Designing a minibinder against a bacterial aspartyl-tRNA amidotransferase

The target is a bacterial protein annotated as an aspartyl-tRNA amidotransferase, and the sequence used here may be just one domain of it. The binding site is mostly helical, with many charged side chains and some hydrophobic ones among them.

Target sequence: MAPESELEKRMTEDLKQAMKSGDTVKRDTLRMLIASVKNAWMAKQAALTDSDVLGVISKDVKRHQESIDAFKKGNRADLVSKEEAEMVILQAYLPKQMSHDEVVAEVKEVIGAVGAKGPGDKGKVMQQLMPKLKGRADGKAINDVVTDLLGR

Starting minibinder, 94 residues long: SRRRRVEAILAALRRDLEEIYARYPEQLAPIRGRLDAILARAERAAGSSLEEVQRLLQALDEAVDAVFEGAPVGQKLPFAELRYVVGRRKYQLV

A model of the two together, with the target as the first chain:
């Protein structure tokens, strides 16, 4: 690898740790991502910036989401599960924003912690949630997830 | 050896593709020839150039991605399955 951006350094270290820990899903996902980064490097013919690498990650995430949508329509729950696990790993590299699944998990945790039962509890949930997620997720995305989960 | 590993990966990809073709014969008939041609080129390169095999698998991935993106929303499943297997085999050569 030519001179590495900060994201590339993080990916390489994370791959080493996944290999040591035996986390095969993360290992294989990071190998796939690194291959995509190498292809972008070869196409650019110059060192990649963090912005270039973020573009590669964003494209891979979008590709995973599109596959998930198609597999759900085809009742391929087995492939949905595999794609979702890979997408979560990739989303961890995007700038400071939490993934949708991470936001859902945090909202569910807070809902349980404050004992929220329905839409009338939204203010209580948001009050607890915002200090935890400030700067890590888009406020509109948080609000939409809370509304959805409390309305069910 | 590297050569044997590359050939095994390509053989596995061929089996994956044939299984998917059998599952969706009419939907995939229009593109099967093109995909098989790219894979055949990669198989021929396996003994001589890892870089050429990698480039051909990238081309295969791009061909599948294009047909996936171009397919109507209700018709994407066969192409999603192709994209999944090609993507997984492509990284095994890194």
């Amino acid at each position: 690898m030519a001179p590495e951006s900060e994201l590339e350094k993080r990916m390489t270290e994370d791959l080493k740790q996944a290999m040591k820990s035996g986390d095969t899903v993360k290992r294989d996902t990071l190998r796939m991502l690194i291959a995509s980064v190498k292809n972008a490097w070869m196409a650019k013919q110059a060192a990649l910036t963090d912005s270039d690498v973020l573009g590669v990650i964003s494209k891979d995430v979008k590709r995973h989401q599109e596959s998930i949508d198609a597999f759900k329509k085809g009742n391929r729950a087995d492939l949905v599960s595999k794609e979702e696990a890979e997408m979560v790993i990739l989303q961890a590299y995007l700038p400071k924003q939490m993934s949708h699944d991470e936001v859902v998990a945090e909202v569910k945790e807070v809902i349980g912690a404050v004992g929220a039962k329905g839409p009338g509890d939204k203010g209580k949930v948001m009050q607890q949630l915002m200090p935890k997620l400030k700067g890590r997720a888009d406020g509109k995305a948080i609000n939409d997830v809370v509304t959805d989960l409390l309305g069910r | 050896s590297r050569r044997r590993r590359v050939e095994a990966i390509l053989a596995a990809l061929r089996r994956d593709l044939e299984e998917i073709y059998a599952r969706y014969p009419e939907q995939l008939a229009p593109i099967r020839g093109r995909l098989d041609a790219i894979l055949a080129r990669a198989e021929r390169a396996a003994g001589s150039s890892l870089e050429e095999v990698q480039r051909l698998l990238q081309a295969l991935d791009e061909a599948v991605d294009a047909v996936f993106e171009g397919a109507p929303v209700g018709q994407k499943l066969p192409f999603a399955e192709l994209r999944y297997v090609v993507g997984r085999r492509k990284y095994q050569l890194v």

The binder meets the site mainly through its third and fourth helices. Each mutant below is built on the running best and compared with it. All structures and binding outcomes here are computed, not measured.

Mutant 1. E81L replaces the binder's Glu81, which sits in helix 4 and forms a salt bridge with target Arg76. The E81L variant shows better predicted binding and becomes the running best. Leu81 rests against target Phe71, and binder Tyr84 now reaches that ring too. Covering an aromatic side chain is probably worth more here than the salt bridge, since ion pairs on a protein surface must compete with water.

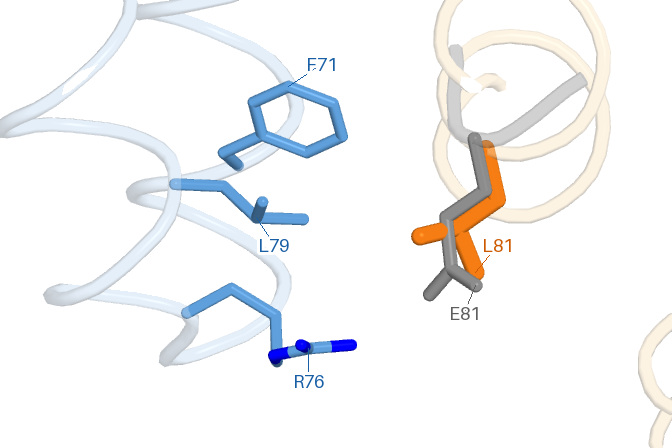
E81L, with the old side chain in gray, the new one in orange, and target Phe71, Arg76 and Leu79 in blue. Dashes in these pictures mark polar contacts in a single prediction; some don't hold up in repeat predictions, and the text doesn't count them.

Mutant 2. D61V changes binder Asp61, a helix 3 residue that pairs with the positive charge of target Arg63. Here's my read on the D61V prediction: probably a loss in affinity, so Asp61 stays. Val61 finds no stable partner, and binder Tyr84 slips off target Phe71. The broken salt bridge is tempting to blame, but valine also branches close to the backbone and suits helices poorly, which may be the greater cost.

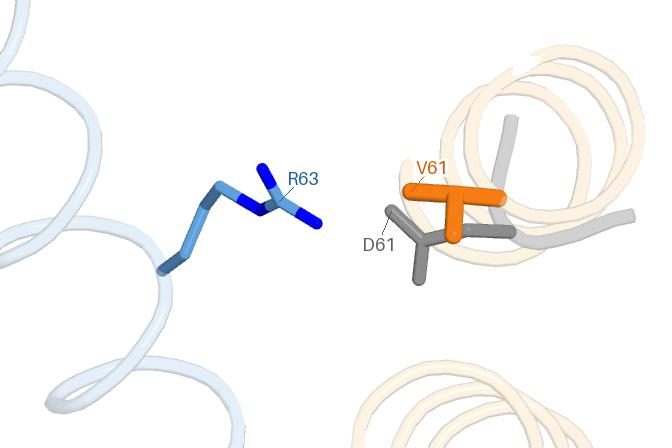
D61V beside target Arg63.

Mutant 3. G74I+A80L alters binder Gly74, a loop residue that grazes target Lys73, and binder Ala80, which lies against target Phe71 from helix 4. When introduced into this binder, the pair is predicted to impair binding severely, and it is dropped. The modelled complex is too uncertain to show new contacts. Leucine may not fit in the alanine's space, or the loop may need glycine's flexibility, but the two effects cannot be separated.

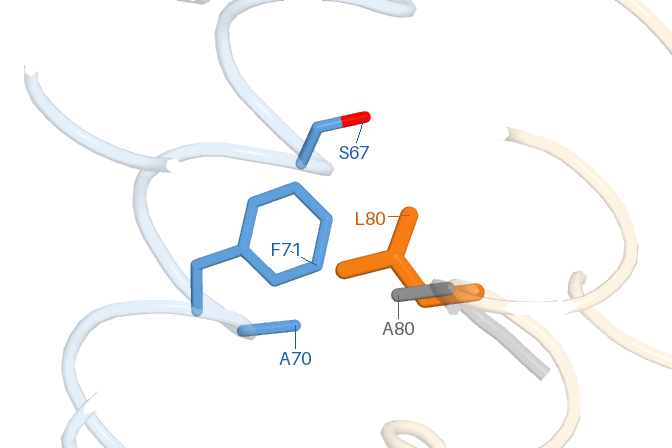
A80L with target Ser67, Ala70 and Phe71.

Mutant 4. A80P+R83H makes two replacements in helix 4. Binder Ala80 touches target Phe71. Binder Arg83 forms a salt bridge with target Glu66 and hydrogen bonds to target Ser67 and the backbone of target Arg63, lying against that arginine despite their shared charge. Evaluated computationally, A80P+R83H hurts binding badly, and neither replacement is kept. No reliable bound arrangement emerges. Proline could distort the helix, while histidine lacks arginine's reach and dependable charge; either or both may be responsible.

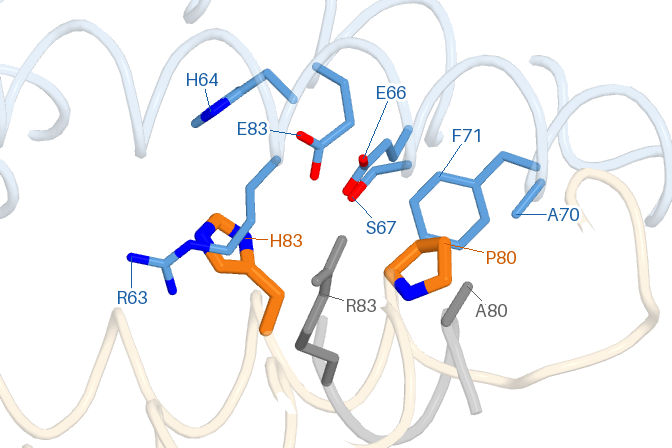
A80P+R83H among target Arg63, His64, Glu66, Ser67, Ala70, Phe71 and Glu83.

Mutant 5. L77K puts a lysine in place of binder Leu77, a helix 4 residue nestled against target Phe71 and Gly74. In the L77K variant, predicted recognition of the target is far poorer than in the running best, so leucine remains. Lys77 hydrogen bonds to the backbone of target Gly74 and lies along that residue and target Arg76, but neither it nor binder Tyr84 touches Phe71. One hydrogen bond seems a poor return for uncovering the ring and bringing a positive charge near an arginine.

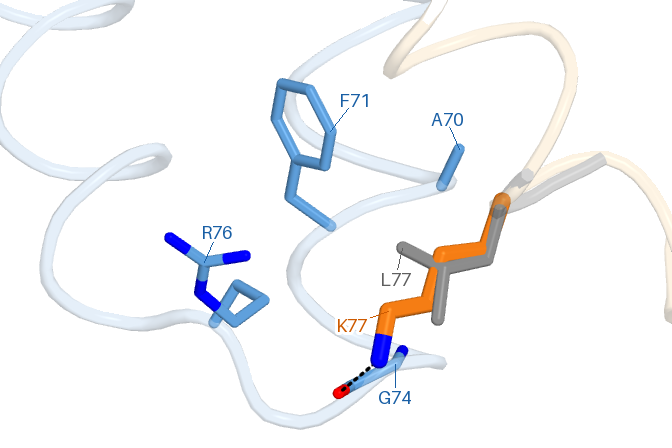
L77K with target Ala70, Phe71, Gly74 and Arg76.

Mutant 6. D65N removes the charge from binder Asp65, which only brushes target Arg63 from helix 3. D65N is worth a look, because it leaves predicted binding about where it was. The running best keeps Asp65. Asn65 makes the same glancing contact, suggesting that a negative charge contributes little at this position, even with an arginine nearby.

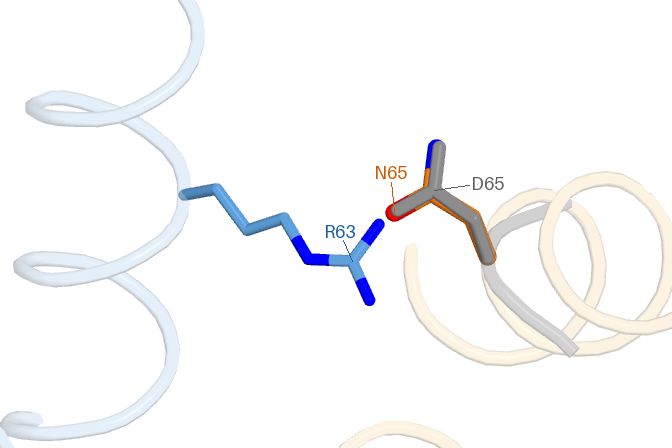
D65N beside target Arg63.

Mutant 7. D61E+L77V lengthens binder Asp61, the salt bridge partner of target Arg63, and shortens binder Leu77, which contacts target Phe71 and Gly74. The D61E+L77V variant shows much poorer predicted binding and is set aside. Glu61 preserves the salt bridge, whereas Val77 only skims target Ala70, Phe71 and Gly74. Hydrogen bonds from binder Gln58 to target Asn39 and from binder Arg83 to target Ser67 disappear, as does the contact of binder Tyr84 with Phe71. Looser packing at position 77 looks the likelier cause, although neither replacement is tested alone.

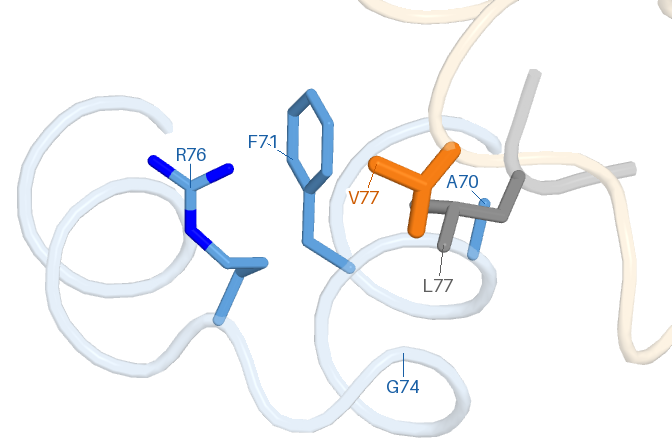
L77V with target Ala70, Phe71, Gly74 and Arg76.

Mutant 8. Y91F takes the hydroxyl off binder Tyr91 in helix 4, which lies against target Asp28, Arg31 and Met32 and hydrogen bonds to the aspartate. My read on Y91F: probably no real difference in predicted affinity, so the running best stands. Phe91 gives up the hydrogen bond and settles against target Met32 and Ala35. Either that bond is worth little or the shifted packing makes up for it.

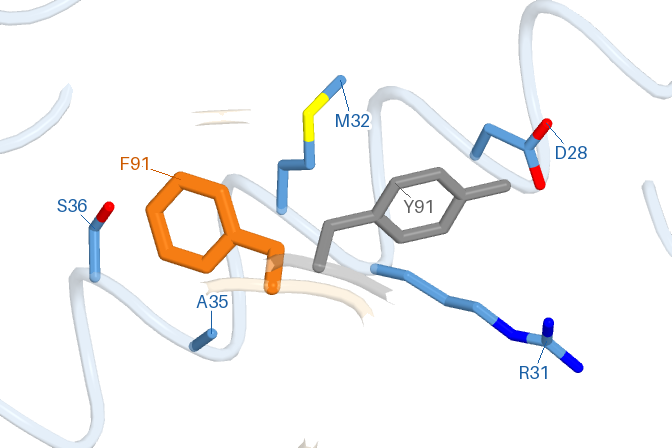
Y91F with target Asp28, Arg31, Met32, Ala35 and Ser36.

Mutant 9. R83Q substitutes a shorter, neutral side chain for binder Arg83, which engages target Arg63, Glu66 and Ser67. When introduced into this binder, R83Q impairs modelled binding and is not kept. Gln83 retains only the hydrogen bond to Ser67. Binder Asp61 also loses its salt bridge, and binder Tyr84 trades target Phe71 for target Lys82. Arginine's length and charge probably let it tie three target residues together, a benefit that outweighs any repulsion from Arg63.

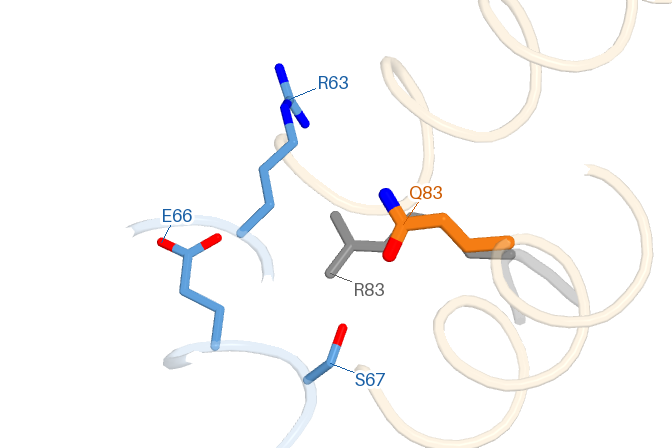
R83Q facing target Arg63, Glu66 and Ser67.

Mutant 10. D61Y places an aromatic ring where binder Asp61 forms its ion pair with target Arg63. In the computed evaluation, D61Y neither helps nor hurts binding appreciably, and Asp61 is retained. Tyr61 makes only faint contact with Arg63, so the salt bridge appears dispensable. This supports the idea that the setback with D61V owes something to valine's shape, though the contacts alone do not explain the difference.

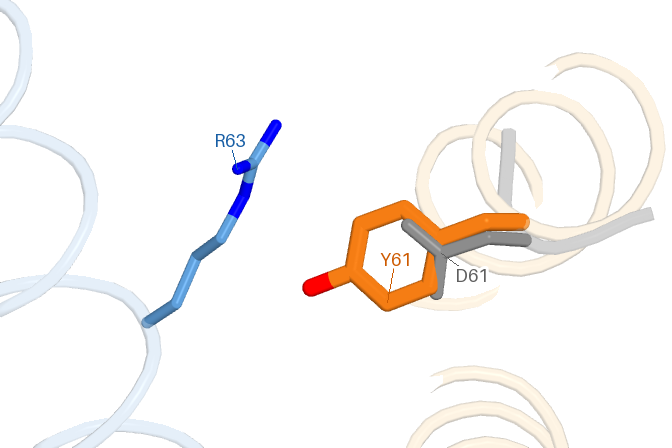
D61Y beside target Arg63.

Mutant 11. R83P puts proline into helix 4 in place of binder Arg83, the partner of target Arg63, Glu66 and Ser67. In the R83P variant, recognition of the target is predicted to be far poorer than in the running best, which stays as it is. Pro83 keeps just a light touch on Arg63. The loss is larger than with glutamine, plausibly because proline removes all of the arginine's polar contacts and also interrupts the helix's backbone hydrogen bonding.

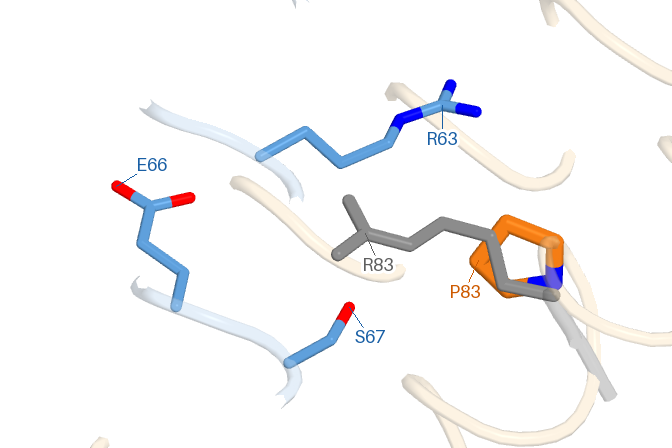
R83P facing target Arg63, Glu66 and Ser67.

Mutant 12. F68A+L77H trims binder Phe68, which leans on target Glu66 from helix 3, and replaces binder Leu77 next to target Phe71 and Gly74. The pair is worth a look, because it sharply impairs predicted binding. Neither replacement carries forward. Ala68 has no lasting contact with the target, and binder Arg83 loses its hydrogen bond to the backbone of target Arg63. His77 does reach target Ala70, Phe71 and Gly74, but a polar ring may serve less well there than leucine. The damage could come from either position.

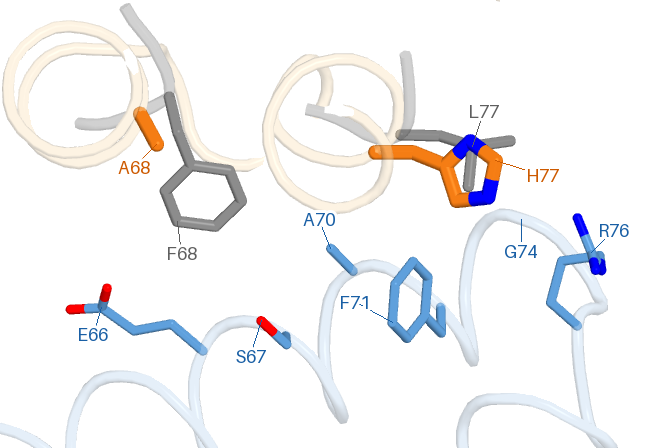
F68A+L77H with target Glu66, Ser67, Ala70, Phe71, Gly74 and Arg76.

Mutant 13. Y84R+Y91G replaces two tyrosines in the binder's helix 4: Tyr84, which touches target Phe71 and Leu79, and Tyr91, which touches target Asp28, Arg31 and Met32. The Y84R+Y91G variant shows better predicted binding and becomes the running best. Arg84 lies against target Phe71 and Lys82 and forms salt bridges with target Glu83 and Glu86, while Gly91 hardly meets the target. Binder Glu51, Gln58 and Val94 gain packing against target Met42, Asn39 and Ile34, respectively, and binder Leu77 lets go of target Gly74. Arginine seems well matched to its spot, with a hydrocarbon stem for the ring and a charged tip for the acids. Removing bulk at position 91 may also let the helices settle closer, so the credit belongs to the pair.

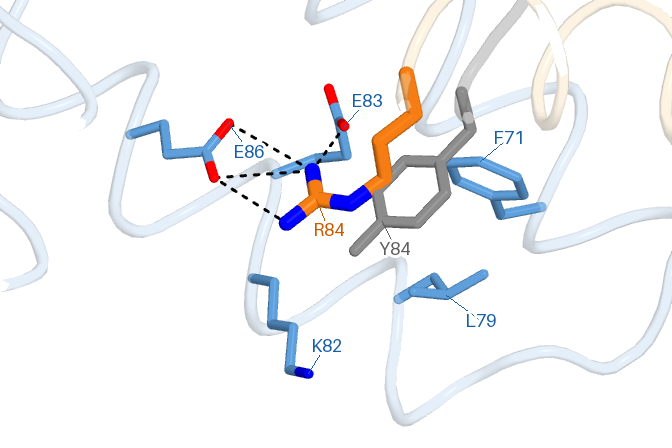
Y84R with target Phe71, Leu79, Lys82, Glu83 and Glu86.

Mutant 14. R84Y+G91S restores tyrosine in place of binder Arg84, which contacts target Phe71, Lys82, Glu83 and Glu86. It also adds a small side chain to binder Gly91, which skims target Arg31, Met32 and Ala35. My read on this prediction: probably a loss in affinity, so Arg84 and Gly91 stay. Tyr84 touches only target Leu79, and Ser91 meets target Met32. Binder Leu77 regains target Gly74, but the contacts with target Met42 and Ile34 vanish. This fits a useful role for the two salt bridges, although again both positions change together.

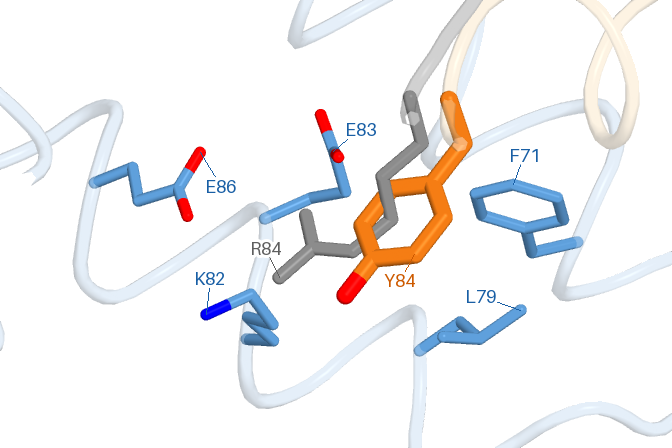
R84Y with target Phe71, Leu79, Lys82, Glu83 and Glu86.

Mutant 15. Q58M changes binder Gln58 in helix 3, which rests against target Asn39 and hydrogen bonds to it. When introduced into this binder, Q58M has essentially no effect on predicted binding and is not adopted. Met58 keeps the packing without the hydrogen bond. Binder Lys90 and Val94 pick up target Ala35 and Arg31, respectively, while binder Glu51 loses target Met42. These gains and losses may simply cancel.

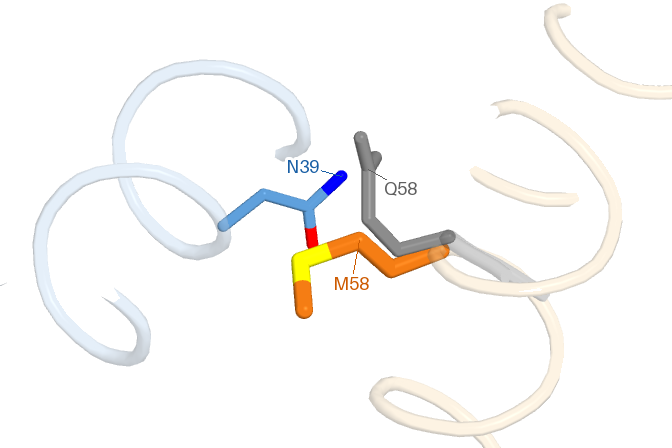
Q58M beside target Asn39.

The best design overall is mutant 13, which carries E81L+Y84R+Y91G. It is predicted to bind far better than the starting design, and its interface is modelled with confidence.

Final sequence: SRRRRVEAILAALRRDLEEIYARYPEQLAPIRGRLDAILARAERAAGSSLEEVQRLLQALDEAVDAVFEGAPVGQKLPFALLRRVVGRRKGQLV

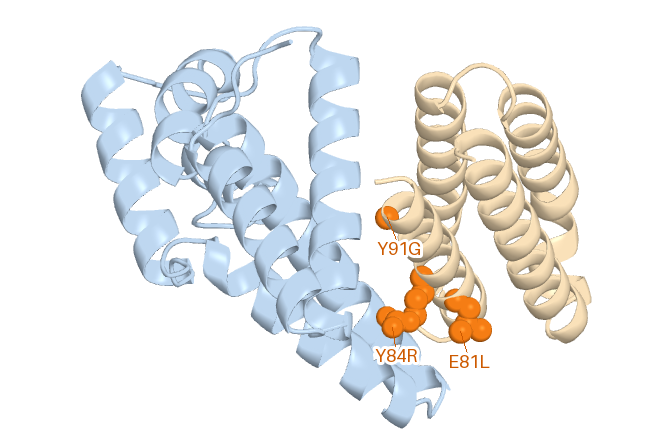
The final complex, with the target in pale blue, the binder in pale orange, and the side chains that differ from the start as orange spheres.

So what does this target want from a binder? The predictions favor hydrophobic cover for target Phe71, supplied from helix 4 by binder Leu77, Ala80 and Leu81. Beside that cluster they favor long, positively charged side chains: binder Arg83 for target Glu66 and the backbone of target Arg63, and binder Arg84 for target Glu83 and Glu86. The gain with Arg84 is seen only alongside glycine at binder position 91, so the two are best carried together.

Helix 3 looks more forgiving, since Met58, Tyr61 and Asn65 in the binder each leave predicted binding about the same, though valine at 61 lowers it. The predictions argue against lysine at binder position 77 and glutamine or proline at 83. On the less direct evidence of paired replacements, they also discourage valine or histidine at 77, leucine or proline at 80, histidine at 83, isoleucine at 74, and removing the ring of binder Phe68.